# Substitutions in a nanobody against an archaeal CRM domain

Target, a CRM domain-containing protein from Archaea: MFQESNIQLGKQGITDNFIITLRGHFENHKQVKISVLKNARKNKEDVKAYADEILNRMGNKYTYKMVGFTIILRKWRNAVR

Starting design, a nanobody numbered sequentially along the chain: QVQLVESGGGLVQTGGSLRLSCAASGRKDDKDNMGWFRQAPGKEREFVSSIGWKVGLMFYANSVKGRFTISRDNAKNTVYLQMNSLKAEDTAVYYCAARERRKSHNGYQVPKRYWGQGTQVTVSS

Modelled complex:
Amino acid sequence: MFQESNIQLGKQGITDNFIITLRGHFENHKQVKISVLKNARKNKEDVKAYADEILNRMGNKYTYKMVGFTIILRKWRNAVR
Amino acid sequence: QVQLVESGGGLVQTGGSLRLSCAASGRKDDKDNMGWFRQAPGKEREFVSSIGWKVGLMFYANSVKGRFTISRDNAKNTVYLQMNSLKAEDTAVYYCAARERRKSHNGYQVPKRYWGQGTQVTVSS
Repeated sequence: MFQESNIQLGKQGITDNFIITLRGHFENHKQVKISVLKNARKNKEDVKAYADEILNRMGNKYTYKMVGFTIILRKWRNAVR
Repeated sequence: QVQLVESGGGLVQTGGSLRLSCAASGRKDDKDNMGWFRQAPGKEREFVSSIGWKVGLMFYANSVKGRFTISRDNAKNTVYLQMNSLKAEDTAVYYCAARERRKSHNGYQVPKRYWGQGTQVTVSS
């Protein structure tokens, strides 16, 4: 059973539709890998800014780490401290 | 700790404008973004806008794009929300929020957020 899925983040950035799509993936997965496409970023600082905004929008049950230009987002059953 | 103080709320007619300010005090080296959420009576708090503290990327909810503009003054540790073309559905308590970068035991970035007390915005027809 997969605990993860993959999506891409393009030049439109973190939109309401992207957040809706992202929440949808977490209905059946506990982890989502988000590949930040080249046309959406200049460097890793842009990727970090996207990841920070995702946590801002998703809430306190989510954490992230970065691997290259990929954001690994994980949902926990309880709020993370 | 970070303390947030909002100002600029009030009563305005439809089509009018208001400018909200949020001043942050305390330690600020770890902030990753600041922004605004709002809550109307009987509804959940919803995202309005945010701005990255280092990179300056700006984000907007669809309902406010083209009408609201977020900006920052890093020297004053302050973010602003310029609200134009206000509508009755913009009526809410507006909360400033700041997020602090923090790592858990396993090295993941975790949410740590501070809220202001809120400022009322009322848009009458």

All structures and outcomes here are computed, not measured: they are likely effects according to a structural model, and none has been verified.

## K to S at position 54

The starting design is the first current lead. Its K54, in CDR2, rests against the target's E45. Does K to S at position 54 reduce the binder's affinity for the target?

Prediction: Yes, affinity seems to decrease. S54 hardly reaches E45, and the binder's P111 loses its contact with the target's N60. A likely reason is that serine is shorter and uncharged, so it gives up lysine's attraction to an acidic residue. The current lead stays as it was.

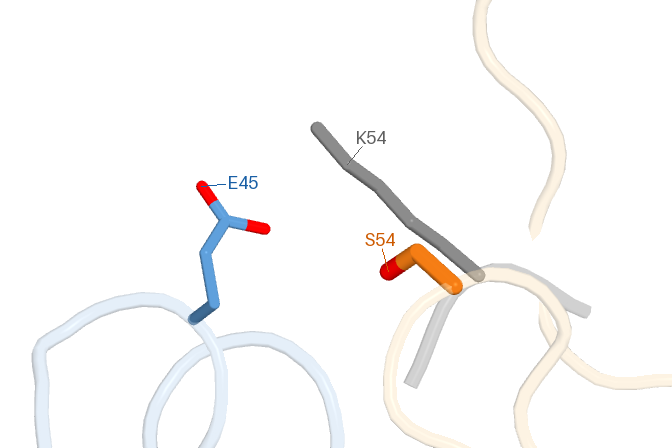
Close-up of K to S at position 54 with the target's E45; the old side chain is gray, the new one orange and the target's residues blue. Dashes in these pictures mark polar contacts in a single prediction; the description keeps to bonds found in a majority of the models.

## S to G at position 50

S50, in CDR2, hydrogen-bonds to the target's E53. If S to G at position 50 went into the binder, would the complex with the target be more or less stable?

Prediction: Less stable. G50 makes only marginal contact with E53. Nearby, the binder's N33 gains a hydrogen bond to the backbone of A49 and P111 reaches L55, while R99 loses N56. Glycine has no side chain to hydrogen-bond with, which probably costs more than the new contacts return. The substitution is not kept.

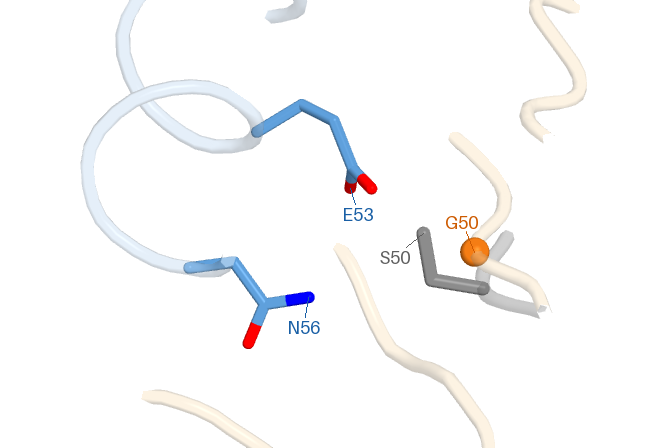
Close-up of S to G at position 50, with the target's E53 and N56.

## P to Y at position 111

P111, in CDR3, sits against the target's N60. Does P to Y at position 111 make this binder a weaker binder of the target?

Prediction: Yes, much weaker. Y111 hydrogen-bonds to D52 and also touches L55, and the binder's R99 gains contacts with D52. In exchange, D32 loses D52, V55 loses E45 and L57 loses Y50. Tyrosine is far bulkier than proline, so it may gain its own contacts by disturbing CDR1 and CDR2. The lead is unchanged.

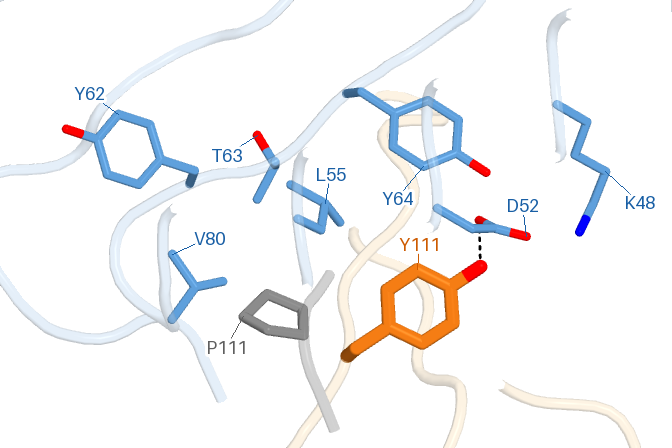
Close-up of P to Y at position 111, with target residues including K48, D52, L55 and Y64.

## F to I at position 59

F59, in CDR2, covers the target's I14, Y50 and E53. How does F to I at position 59 alter the way the binder recognises the target?

Prediction: Recognition worsens, by a large margin. The model finds no placement for I59 that it trusts, so there are no new contacts to read. Isoleucine is greasy but lacks phenylalanine's flat aromatic ring, which may be what this spot needs. The lead keeps F59.

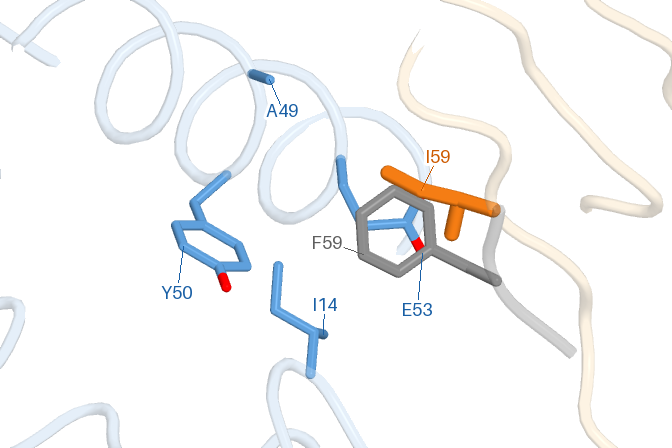
Close-up of F to I at position 59, with the target's I14, A49, Y50 and E53.

## L to I at position 57

L57, in CDR2, leans on the target's Y50. Does L to I at position 57 reduce the binder's affinity for the target?

Prediction: No, affinity seems to increase. I57 keeps Y50 and adds contact with D46. The two side chains are equally large and greasy but branch at different points, so the likely gain is one of shape. This design becomes the current lead.

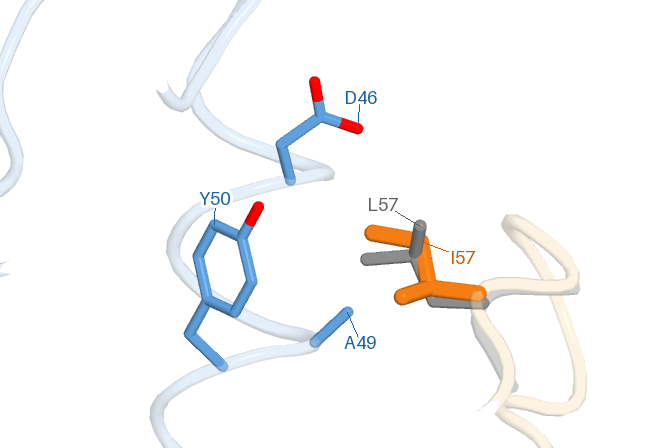
Close-up of L to I at position 57, with the target's D46, A49 and Y50.

## I to V at position 57, with R to L at position 113

I57 touches the target's D46 and Y50, while R113, in CDR3, hydrogen-bonds through its side chain to the backbone of N56. If both substitutions went into the binder, would the complex with the target be more or less stable?

Prediction: Much less stable. Neither V57 nor L113 settles into a reliable position. Valine is smaller than isoleucine, and leucine cannot make arginine's hydrogen bond, but the pair was tested together, so the loss cannot be assigned to either. The lead keeps I57 and R113.

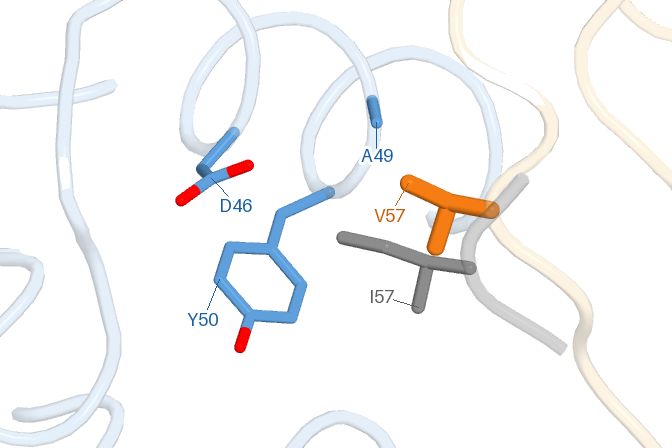
Close-up of I to V at position 57, with the target's D46, A49 and Y50.

## F to L at position 59, with Y to P at position 108

F59 still covers the target's I14, Y50 and E53. Y108, in CDR3, lies along T63, Y64 and K65. Does this pair make the design a weaker binder of the target?

Prediction: Yes, much weaker. The model is unsure where either new residue goes. Both substitutions remove an aromatic ring, which may explain the loss, though the shares of the two cannot be separated. The lead stands.

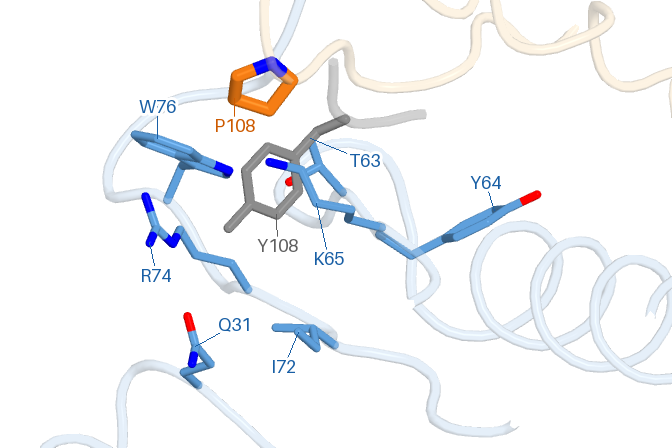
Close-up of Y to P at position 108, laid onto the earlier design's pose, with target residues including T63, Y64, K65 and W76.

## V to I at position 110, with P to E at position 111

Both positions are in CDR3. V110 touches the target's T63 and V80, and P111 touches N60. How does this pair alter the way the binder recognises the target?

Prediction: Recognition is essentially unchanged. I110 moves to L55, and E111 has no lasting contact with the target. The backbones of the binder's H105 and N106 gain hydrogen bonds to K65 and T63, and N106 meets W76. Against that, F37 loses N56, and Y108 loses T63 and K65. Gains and losses may simply offset each other. The lead is not replaced.

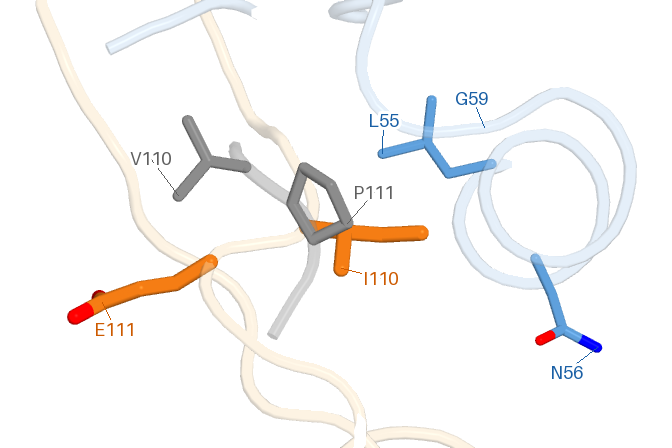
Close-up of V to I at position 110 and P to E at position 111, the old binder laid onto the new pose, with the target's L55, N56 and G59.

## I to Y at position 57

I57 again starts from its contacts with the target's D46 and Y50. Does I to Y at position 57 reduce the binder's affinity for the target?

Prediction: Yes, affinity seems to fall sharply. Y57 hydrogen-bonds to D46 and touches A49, but no longer meets Y50. The binder's R99 gains a salt bridge with D52 and loses N56. Tyrosine's larger, more polar side chain probably fits this spot poorly, despite its new hydrogen bond. I57 stays.

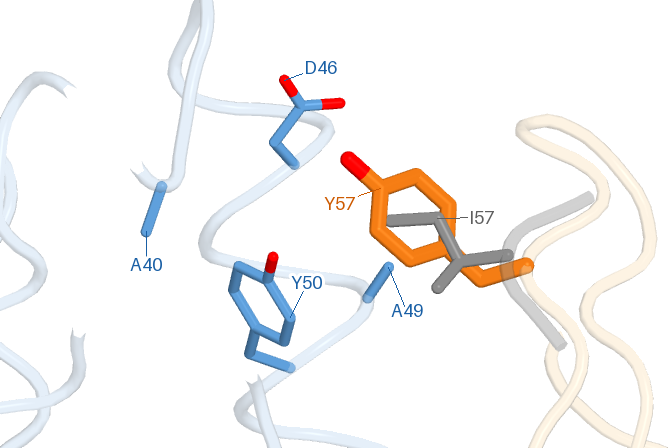
Close-up of I to Y at position 57, with the target's A40, D46, A49 and Y50.

## N to V at position 33, with P to V at position 111

N33, in CDR1, hydrogen-bonds to the target's E53, and P111 touches N60. If both became valine, would the complex with the target be more or less stable?

Prediction: More stable. V33 now rests on D52 and N56, while V111 has no steady contact. H105, N106, F37 and Y108 change their contacts just as they did with I110 and E111, a pair that brought no gain, so those shifts alone are a weak explanation. V33's new packing may help, but the pair was not separated. Both valines are carried forward in the new lead.

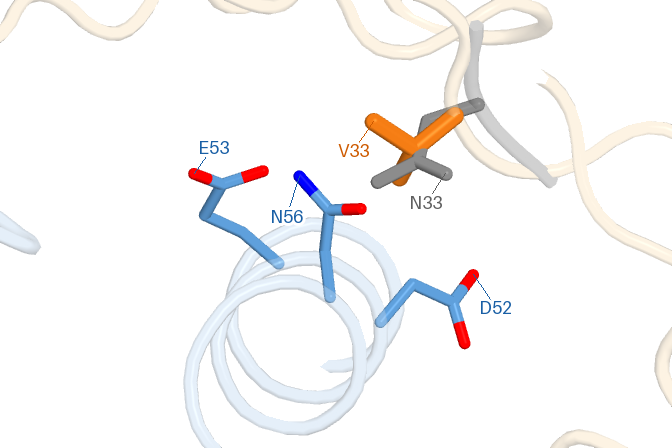
Close-up of N to V at position 33, with the target's D52, E53 and N56.

## N to D at position 106

In the current lead, the backbone of N106, in CDR3, hydrogen-bonds to the target's T63, and the residue also rests on W76. Does N to D at position 106 make this binder a weaker binder of the target?

Prediction: Yes, weaker. D106 keeps only faint contact with T63 and W76. The binder's R99, R101 and Y108 gain contacts with D52, K48 and T63, but D32 and V33 both lose D52. Aspartate is close to asparagine in size but carries a negative charge, which may unsettle this part of the loop. N106 is retained.

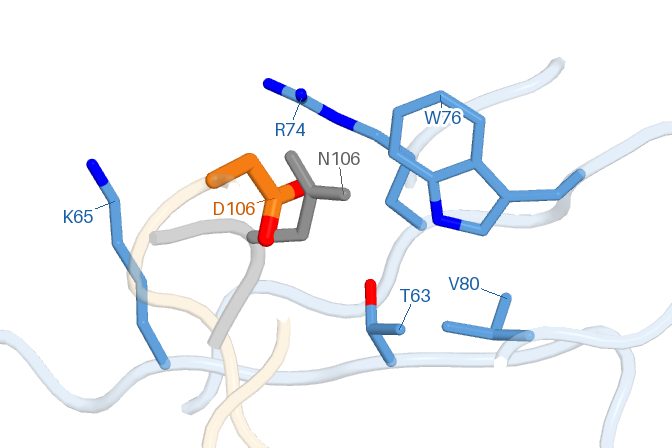
Close-up of N to D at position 106, with target residues including T63, K65, W76 and V80.

## F to L at position 59, with G to N at position 107

F59 holds its place over the target's I14, Y50 and E53, while G107, in CDR3, only grazes Y64 and K65. How does this pair alter the way the binder recognises the target?

Prediction: Recognition worsens greatly. Neither L59 nor N107 has a dependable position. Losing the aromatic ring is a plausible cause, but asparagine's added bulk at 107 could contribute too. The lead is unchanged.

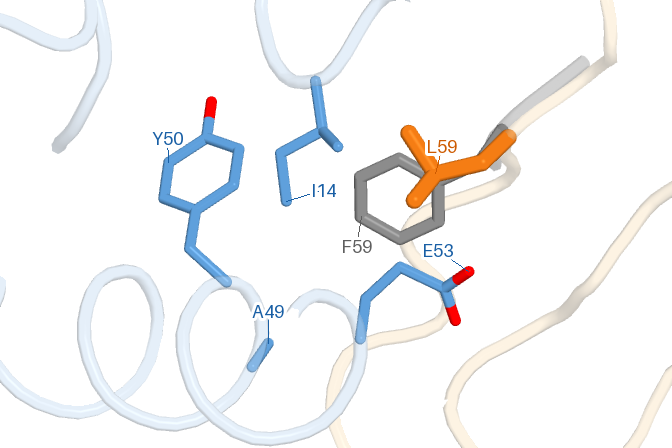
Close-up of F to L at position 59, with the target's I14, A49, Y50 and E53.

## F to R at position 59

Here F59, with the same three target contacts, is substituted alone. Does F to R at position 59 reduce the binder's affinity for the target?

Prediction: Yes, affinity seems to drop steeply. R59 has no trustworthy placement. Although E53 is an acidic neighbor, a charged, flexible chain seems a poor stand-in for an aromatic ring. F59 remains.

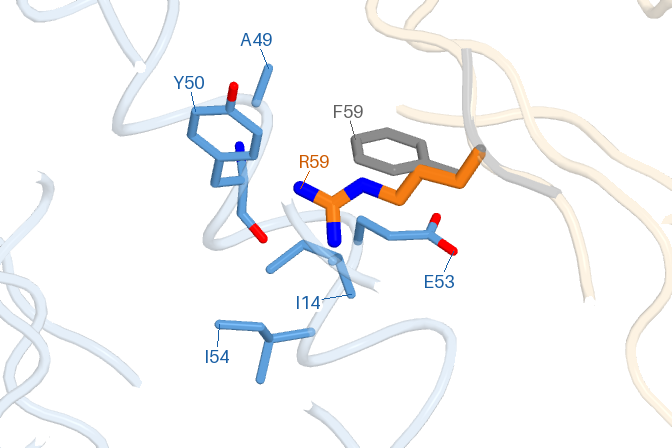
Close-up of F to R at position 59, laid onto the earlier design's pose, with the target's I14, A49, Y50, E53 and I54.

## R to L at position 99

R99, in CDR3, hydrogen-bonds through its side chain to the backbone of the target's D52 and touches L55 and N56. If R to L at position 99 went into the binder, would the complex with the target be more or less stable?

Prediction: More stable. L99 keeps L55 and N56 without the hydrogen bond. The side chains of the binder's Q109 and R113 gain hydrogen bonds to the backbones of R81 and N56, and V110 meets N60. Some contacts of D32, H105 and Y108 are lost. A greasy side chain probably suits L55 better than a charged one. This design is the new lead.

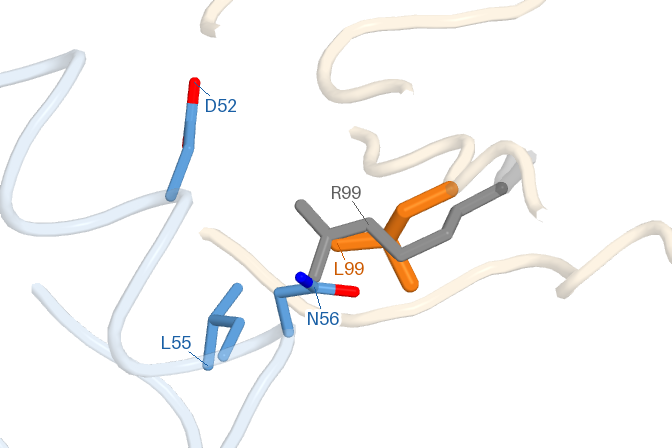
Close-up of R to L at position 99, with the target's D52, L55 and N56.

## R to P at position 101

R101, in CDR3, forms a salt bridge with the target's D52 but lies near K48, which has the same charge. Does R to P at position 101 make this binder a weaker binder of the target?

Prediction: No, binding is about unchanged. P101 touches D52 and L55, the binder's D32 gains a salt bridge with K48, and Y108 also reaches K48. The new salt bridge may make up for the lost one. With no clear gain, R101 stays in the lead.

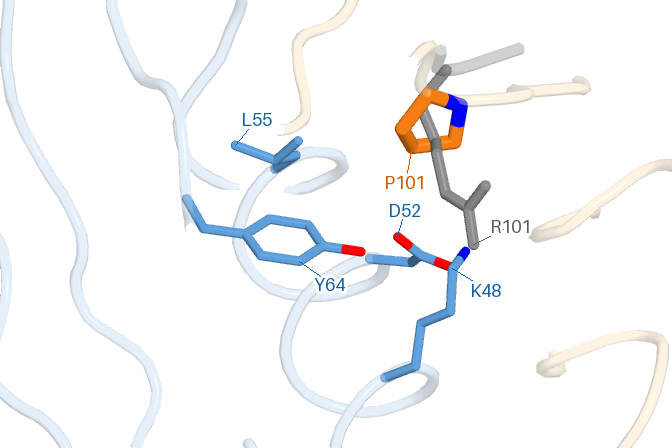
Close-up of R to P at position 101, with the target's K48, D52, L55 and Y64.

## V to L at position 110

V110 now touches the target's L55 and N60. How does V to L at position 110 alter the way the binder recognises the target?

Prediction: Recognition worsens. L110 keeps N60 but loses L55. The binder's L99 also loses L55, and V33 loses N56. The larger leucine may crowd its neighbors. V110 is kept.

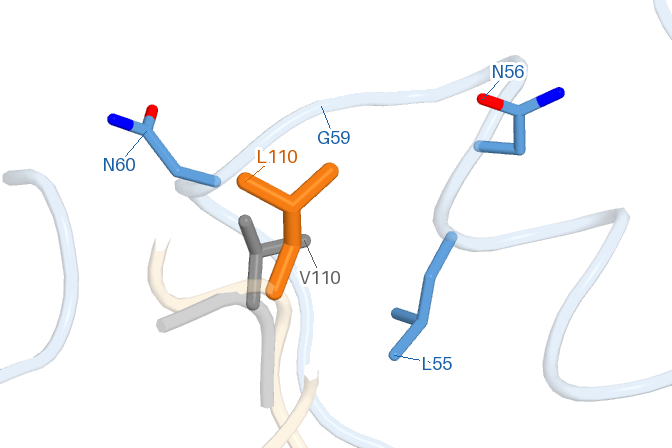
Close-up of V to L at position 110, with the target's L55, N56, G59 and N60.

## F to Y at position 59, with N to Q at position 106

F59 covers the target's I14, Y50 and E53. N106 has its backbone hydrogen bond to T63 and its contact with W76. Does this pair reduce the binder's affinity for the target?

Prediction: Yes, affinity seems to fall sharply. Yet Y59 and Q106 keep all of those contacts. Elsewhere, L99 loses L55 and Q109 loses its hydrogen bond to the backbone of R81. These changes do not clearly explain so large a drop, and neither substitution can be singled out. The lead is not replaced.

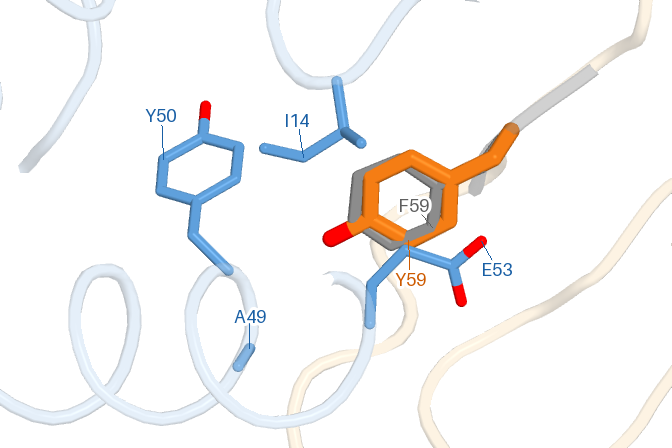
Close-up of F to Y at position 59, with the target's I14, A49, Y50 and E53.

## The best design overall

The best design carries L to I at position 57, N to V at position 33, P to V at position 111 and R to L at position 99. It is predicted to bind far better than the starting design.

Final design: QVQLVESGGGLVQTGGSLRLSCAASGRKDDKDVMGWFRQAPGKEREFVSSIGWKVGIMFYANSVKGRFTISRDNAKNTVYLQMNSLKAEDTAVYYCAALERRKSHNGYQVVKRYWGQGTQVTVSS

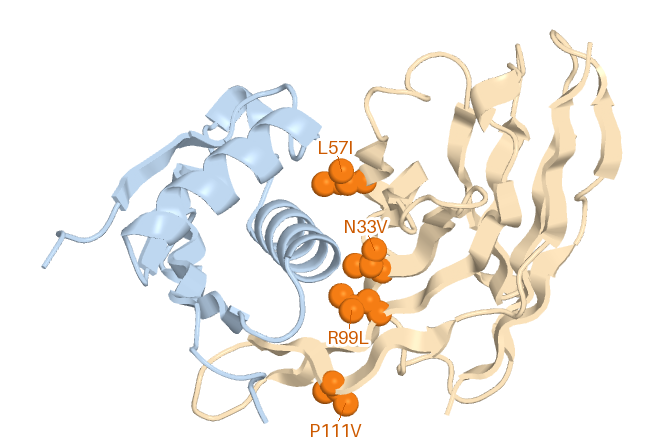
The whole final complex, target pale blue and binder pale orange, with the side chains that differ from the start as orange spheres.

## What does this target want from a binder?

The predictions favor a greasy, well-shaped core with selected polar contacts around it.

In CDR2, they favor phenylalanine at position 59, over the target's I14, Y50 and E53. Isoleucine and arginine each fail there alone; leucine and tyrosine fail only in pairs, so their own effects are less certain. Position 57 favors isoleucine, against D46 and Y50. Leucine is weaker and tyrosine much worse, while valine was tried only alongside another change. Serine at position 50, facing E53, and lysine at position 54, facing E45, are both worth keeping.

In CDR3, leucine at position 99 suits L55 and N56 better than arginine, and valine at position 110 is preferred to leucine. Asparagine at position 106 beats aspartate near T63 and W76. Position 101 accepts arginine or proline about equally. Position 111 is best spared a bulky tyrosine; valine there arrived together with valine at position 33 in CDR1, so the credit for that gain remains shared.

What to avoid, then, is replacing the ring at position 59, putting bulk at positions 57 or 111, and counting contacts as proof: both tyrosines tried alone gained hydrogen bonds and still fared far worse.